User: What is the target, and where is its site?

Model: It is a bacterial HicB-like antitoxin from a toxin-antitoxin system, possibly a single domain. The site spans a helical face, neighbouring strands and their loops.

User: The target sequence is: MEQGQIAFTAVYLKSESGYIGFVEELPGVNSSGRTLEEARATLQKLAAVVFDEERRESEELIAGKEVVRESFRVPIPRG
The starting antibody Fv, numbered sequentially along each chain, is: VH: EVQLQQSGAELVRPGALVKLSCKASGFNPGTELMHWVKQRPEQGLEWIGWILFSIDLEIYDPRFRGKASITADTSSNTAYLQLSSLTSEDAAVYYCATQGLNPRKYQMYWGQGTTLTVSA VL: DIQMTQSPSSLFASLGGKVTITCKASQDIRNLLAWFQHKPGKGPRLLIHYASKLAPGIPSRFSGSGSGRDYSFSISNLEPEDIATYYCLQMFSFSTFGGGTKLEIK

Co-folded model of the target and the binder:
Amino acid sequence: MEQGQIAFTAVYLKSESGYIGFVEELPGVNSSGRTLEEARATLQKLAAVVFDEERRESEELIAGKEVVRESFRVPIPRG
Amino acid sequence: EVQLQQSGAELVRPGALVKLSCKASGFNPGTELMHWVKQRPEQGLEWIGWILFSIDLEIYDPRFRGKASITADTSSNTAYLQLSSLTSEDAAVYYCATQGLNPRKYQMYWGQGTTLTVSA
Amino acid sequence: DIQMTQSPSSLFASLGGKVTITCKASQDIRNLLAWFQHKPGKGPRLLIHYASKLAPGIPSRFSGSGSGRDYSFSISNLEPEDIATYYCLQMFSFSTFGGGTKLEIK
Repeated sequence: MEQGQIAFTAVYLKSESGYIGFVEELPGVNSSGRTLEEARATLQKLAAVVFDEERRESEELIAGKEVVRESFRVPIPRG
Repeated sequence: EVQLQQSGAELVRPGALVKLSCKASGFNPGTELMHWVKQRPEQGLEWIGWILFSIDLEIYDPRFRGKASITADTSSNTAYLQLSSLTSEDAAVYYCATQGLNPRKYQMYWGQGTTLTVSA
Repeated sequence: DIQMTQSPSSLFASLGGKVTITCKASQDIRNLLAWFQHKPGKGPRLLIHYASKLAPGIPSRFSGSGSGRDYSFSISNLEPEDIATYYCLQMFSFSTFGGGTKLEIK
């Protein structure tokens, strides 16, 4: 079975001490690193943990309940 | 619900090394960060860094790289702050604090602080 | 690195009054800013997160606003227990505290 993945946009900003990395759609998911590679790796690890927590909490909320699931796309206004 | 118990006051000599501890109860190490913060009376609060216990991932303020080392023991729910090559500038109260990873559930719990004194 | 400029460094105010404290970031921090109350002998207490969201259990006389680089924090109907030092904290990059504001109440 194929591993589940969620697509987001990572942004890396150069800083005096290295790089700031964050998820553009959810900037509260962020990290930093001395190099781009470190910031990327750290952001990927942190994002995976954060999104797994969200999934687990959602599954707890709906456990034992009848639900409808669907794919959902949202157009991004002027961007 | 989260309670943080920090280790007792420390009196150390310049050049020495110290390891401060922060034991958490009610803490979920898989989904919560542990911060360390330095407080000197005339310098205010300074963020040192955080650790995520579950994957041993730590981030430091660049000013504390080489000075501070944050580690964790997941089996005892304890975070540690190690400070090396101590000088009078390291004398401060050090706080630990928890933070949930979910931005919608911002809850932060703080320890009581540990006073570090550096004297000859 | 993100610098946080907090002003004023100290305030004097009257019971029942209102005060406003500001923090200016050196760059856009996407509302990732919190406000804390710190009293001697105690750990800091979270008041506001995400620039304007009241933390659980905090009275509504505390408020926060702002966006981008410019943020404000206010306390209305001042009470004696509000004597403390207040800090902003940006949480966008390496987390940085403002310099703090010491509040005195006459």

How firm is the evidence?

Model: Every structure and binding effect here is computed, not measured. Each mutant is compared with the template, the best design so far.

User: What does heavy-chain W50R/L52F with light-chain F92S do?

Model: Trp50 rests on target Leu46, Leu52 grazes target Leu46 and Val49, and Phe92 covers target Ile20 and Phe22. The combination is expected to hurt. No reliable pose emerges; losing aromatic cover on both hydrophobic patches may be why.

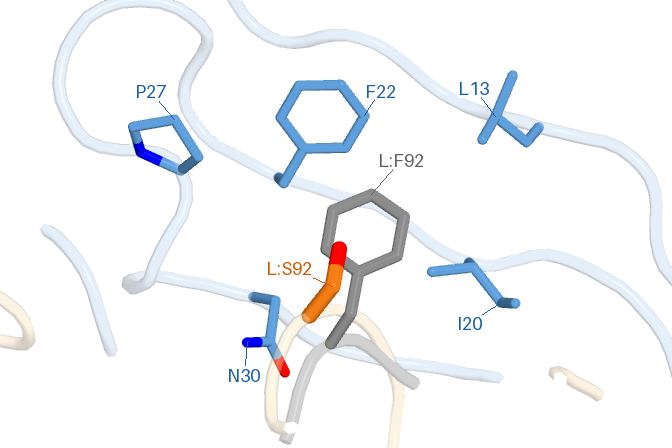
Light-chain F92S near target Ile20 and Phe22, with the old side chain gray, the new one orange and target residues blue. The close-ups each come from a single predicted structure, whose polar contacts are dashed; the description keeps to bonds found in a majority of the models.

User: And heavy-chain P103L with light-chain F94Y?

Model: Pro103, in CDR-H3, has no stable contact, while Phe94, in CDR-L3, lies against target Ser32. This is a predicted gain and becomes the template. Leu103 reaches target Val50 and Tyr94 stays on Ser32. Extra hydrophobic burial may contribute, though neither mutation is tested alone.

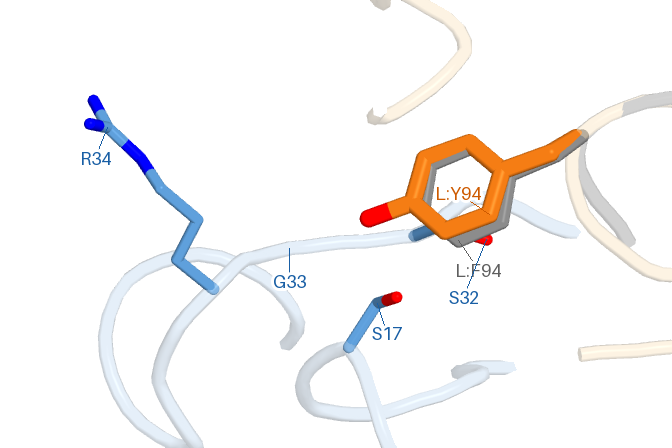
Light-chain F94Y beside target Ser17 and Ser32.

User: What about heavy-chain L52E/I55T?

Model: In CDR-H2, Leu52 sits on target Val49 and Ile55 on target Lys45. The result is a predicted loss. Glu52 finds no lasting partner and Thr55 only brushes Val49, suggesting that polar replacements give up useful packing.

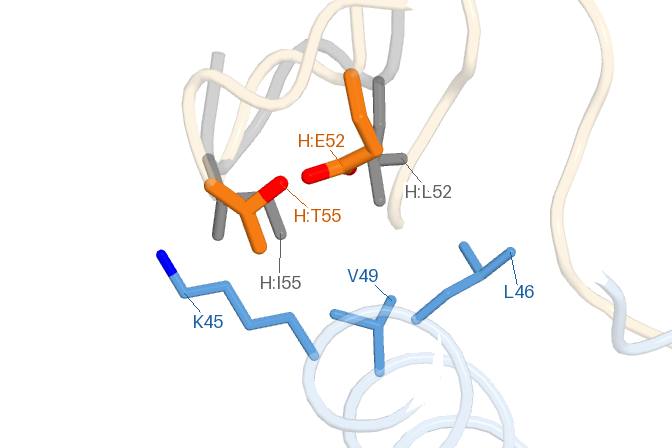
Heavy-chain L52E/I55T near target Lys45, Leu46 and Val49.

User: How does light-chain L32N fare?

Model: Leu32, in CDR-L1, leans on target Pro27 and Gly28. The swap is expected to help, and joins the template. Asn32 hydrogen-bonds to target Asn30, so matching a polar partner probably outweighs the lost packing, although heavy-chain contacts also shift.

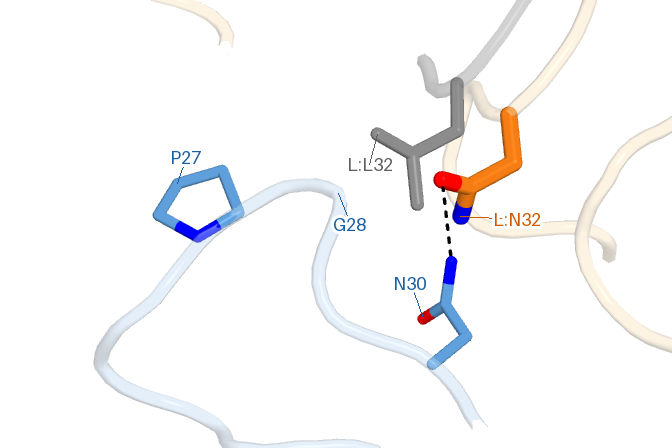
Light-chain L32N beside target Pro27, Gly28 and Asn30.

User: What of heavy-chain G30R/T31V with light-chain S93G?

Model: Gly30 has no regular partner, Thr31 touches target Val49, and Ser93 touches target Ile20. The prediction is essentially unchanged, so the template stays. Arg30 pairs with target Asp52 but approaches positive Arg56, and Val31 adds target Glu53. Gly93 makes a backbone hydrogen bond to target Asn30 while light-chain Tyr94 loses one to target Ser32. These effects may cancel.

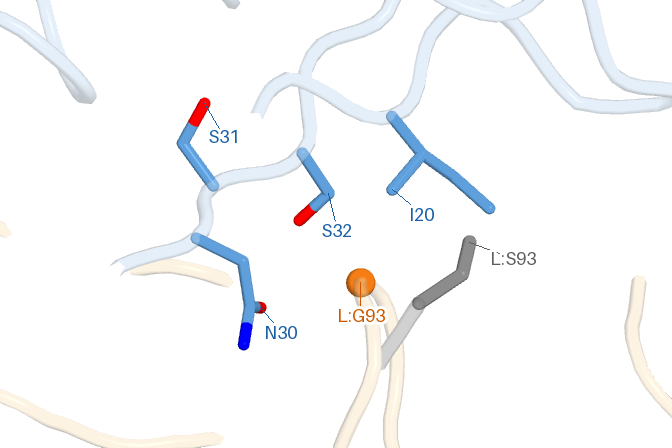
Light-chain S93G near target Ile20, Asn30 and Ser32.

User: And heavy-chain R104Y with light-chain R30S?

Model: Arg104 forms salt bridges with target Glu54 and Glu57, and Arg30 lies on target Phe22. A large loss is predicted. Tyr104 scarcely reaches Glu54, and Ser30 holds no contact. Removing the charge facing the acidic helix is a likely cause, though the lost packing may matter too.

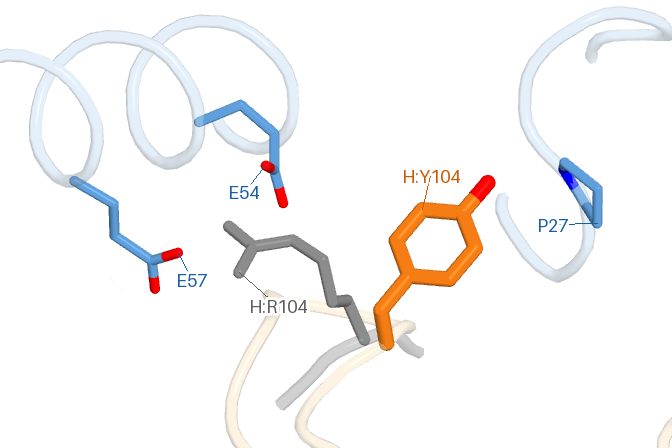
Heavy-chain R104Y near target Glu54 and Glu57.

User: What happens with heavy-chain L103I and light-chain R30Q?

Model: In this template Leu103 covers target Pro27 and Gly28, and Arg30 meets target Phe22. The pair is expected to hurt. Gln30 keeps Phe22, but Ile103 retains only Pro27, and heavy-chain Arg104 loses its bridge to target Glu57. Isoleucine's branching near the backbone may fit this loop less well.

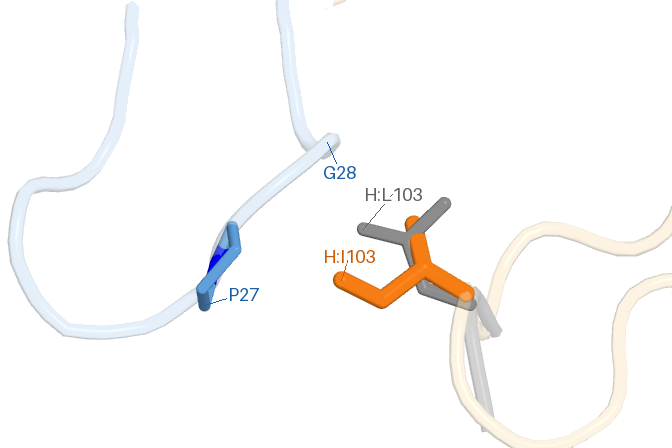
Heavy-chain L103I beside target Pro27 and Gly28.

User: How about heavy-chain T31V/F53P?

Model: Thr31 contacts target Val49, while Phe53 has no consistent partner. The mutant is predicted to be neutral and is not kept. Similarly sized Val31 touches target Val49 and Glu53, and Pro53 stays unengaged, so little changes at the interface.

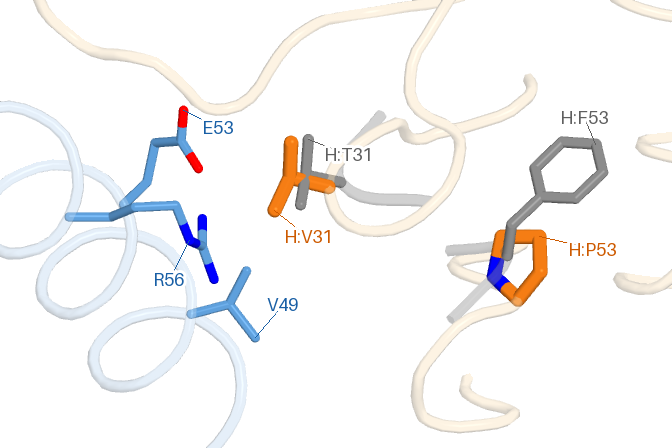
Heavy-chain T31V/F53P near target Val49, Glu53 and Arg56.

User: And heavy-chain K105Y with light-chain Y50I/S93R?

Model: Lys105 bridges target Glu53 and Glu57, Tyr50 rests on target Pro27, and Ser93 on target Ile20. Together the mutations are expected to hurt badly. The pose is too uncertain to read contacts from. Lost charge pairing, lost ring packing or crowding by Arg93 could each be responsible.

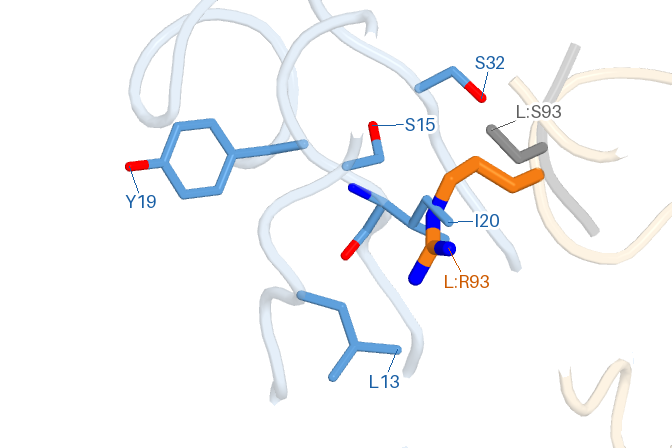
Light-chain S93R, overlaid on the template's pose, near target Leu13, Ile20 and Ser32.

User: What does heavy-chain Q99E with light-chain M91T/S93G do?

Model: Gln99 makes no persistent contact, Met91 skims target Asn30, and Ser93 meets target Ile20. Here the outcome is a predicted gain, and all three enter the template. Thr91 hydrogen-bonds to Asn30 through the backbone, Gly93 touches only lightly, and Glu99 remains unengaged. Light-chain Tyr94 also reaches target Ser17. Smaller side chains may let CDR-L3 settle better, but no single mutation can be credited.

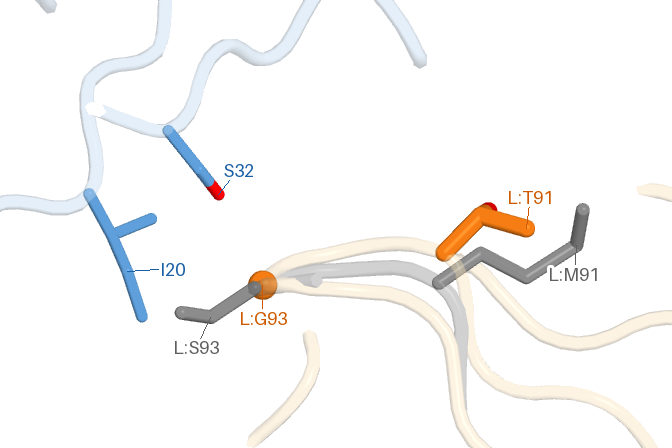
Light-chain M91T/S93G near target Ile20 and Ser32.

User: What about heavy-chain G30R/K105R?

Model: Gly30 grazes target Val49, and Lys105 bridges target Glu57. No real change is predicted, and the template stands. Arg105 preserves the bridge, while Arg30 sits near the like charge of target Arg56, offering no evident benefit.

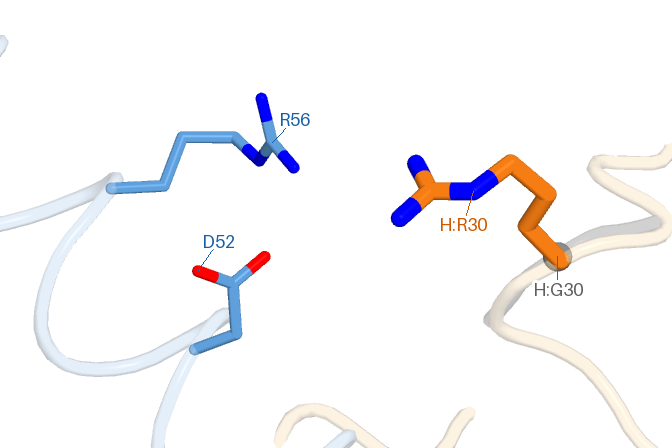
Heavy-chain G30R near target Asp52 and Arg56.

User: And heavy-chain T31V/K105R?

Model: Thr31 now touches target Val49 and Glu53, with Lys105 paired to target Glu57. This comes out level with the template in the predictions and is set aside. Val31 keeps only Val49; Arg105 holds Glu57 but nears target Arg56. Both swaps are conservative, which probably explains the tie.

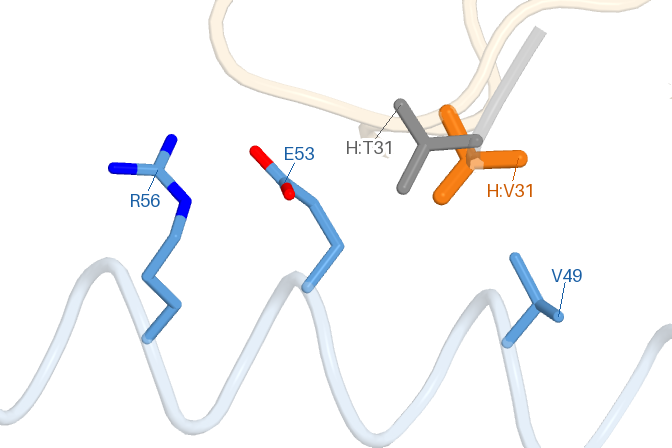
Heavy-chain T31V beside target Val49, Glu53 and Arg56.

User: How does heavy-chain E32Y/K105R compare?

Model: Glu32 has no settled contact, and Lys105 pairs with target Glu57. The expected effect is negligible, so neither is adopted. Tyr32 finds no partner either, and Arg105 makes the same salt bridge.

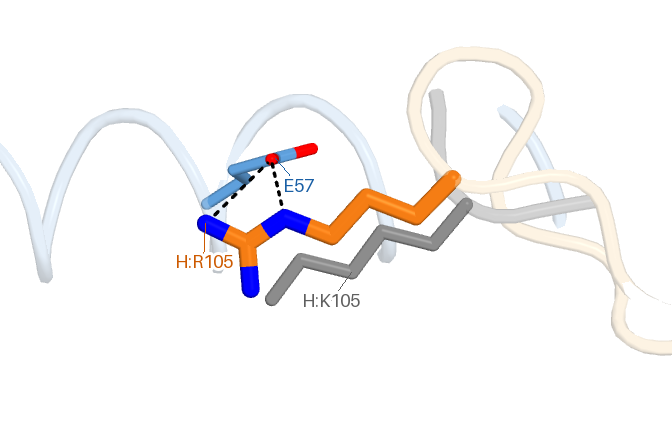
Heavy-chain K105R beside target Glu57.

User: And heavy-chain K105R alone?

Model: Lys105 both lies against target Glu57 and pairs with its charge. The swap is predicted to make little difference and is left out. Arg105 keeps the bridge, so either positive side chain seems to serve.

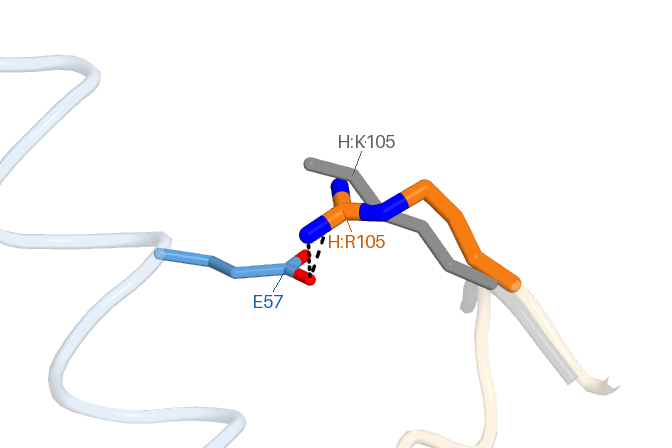
Heavy-chain K105R facing target Glu57.

User: What about heavy-chain G30R alone?

Model: Gly30, in CDR-H1, only brushes target Val49. The prediction is again neutral, leaving the template in place. Arg30 bridges target Asp52 and Glu53 but presses against Arg56, whose repulsion may offset the attraction.

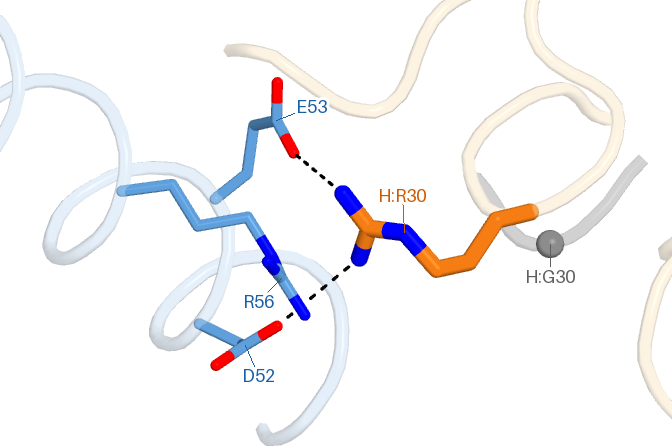
Heavy-chain G30R among target Asp52, Glu53 and Arg56.

User: Which design is best overall?

Model: It carries heavy-chain Q99E/P103L and light-chain L32N/M91T/S93G/F94Y. It shows a large predicted gain over the start, with moderate confidence in the modelled interface.

Its sequence is: VH: EVQLQQSGAELVRPGALVKLSCKASGFNPGTELMHWVKQRPEQGLEWIGWILFSIDLEIYDPRFRGKASITADTSSNTAYLQLSSLTSEDAAVYYCATEGLNLRKYQMYWGQGTTLTVSA VL: DIQMTQSPSSLFASLGGKVTITCKASQDIRNNLAWFQHKPGKGPRLLIHYASKLAPGIPSRFSGSGSGRDYSFSISNLEPEDIATYYCLQTFGYSTFGGGTKLEIK

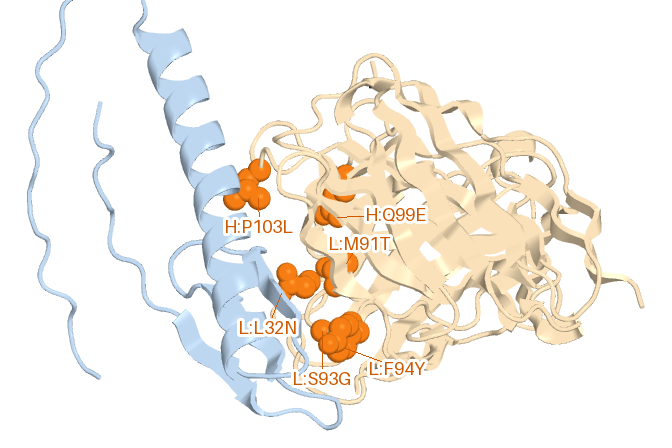
The whole final complex, with the target pale blue, the binder pale orange and side chains that differ from the start as orange spheres.

User: What does this target want from a binder?

Model: On the heavy chain, the predictions favor positive charge at 104 and 105, facing target Glu54 and Glu57, with lysine or arginine at 105. They also favor hydrophobic side chains along the target helix from Thr42 to Val50: Trp50, Ile55, Leu57, Leu101 and Leu103.

On the light chain, they favor aromatic Phe92 over target Ile20 and Phe22, Tyr94 by target Ser17 and Ser32, and Tyr50 on target Pro27. Small residues suit 91 and 93, and Asn32, hydrogen-bonded to target Asn30, is the one gain traced to a single mutation.

Avoid removing those CDR-H3 charges, making the CDR-H2 packing residues polar, or replacing light-chain Arg30, Tyr50 or Phe92, bearing in mind that every predicted loss involves combined mutations. Adding positive charge beside target Arg56 brings no expected benefit.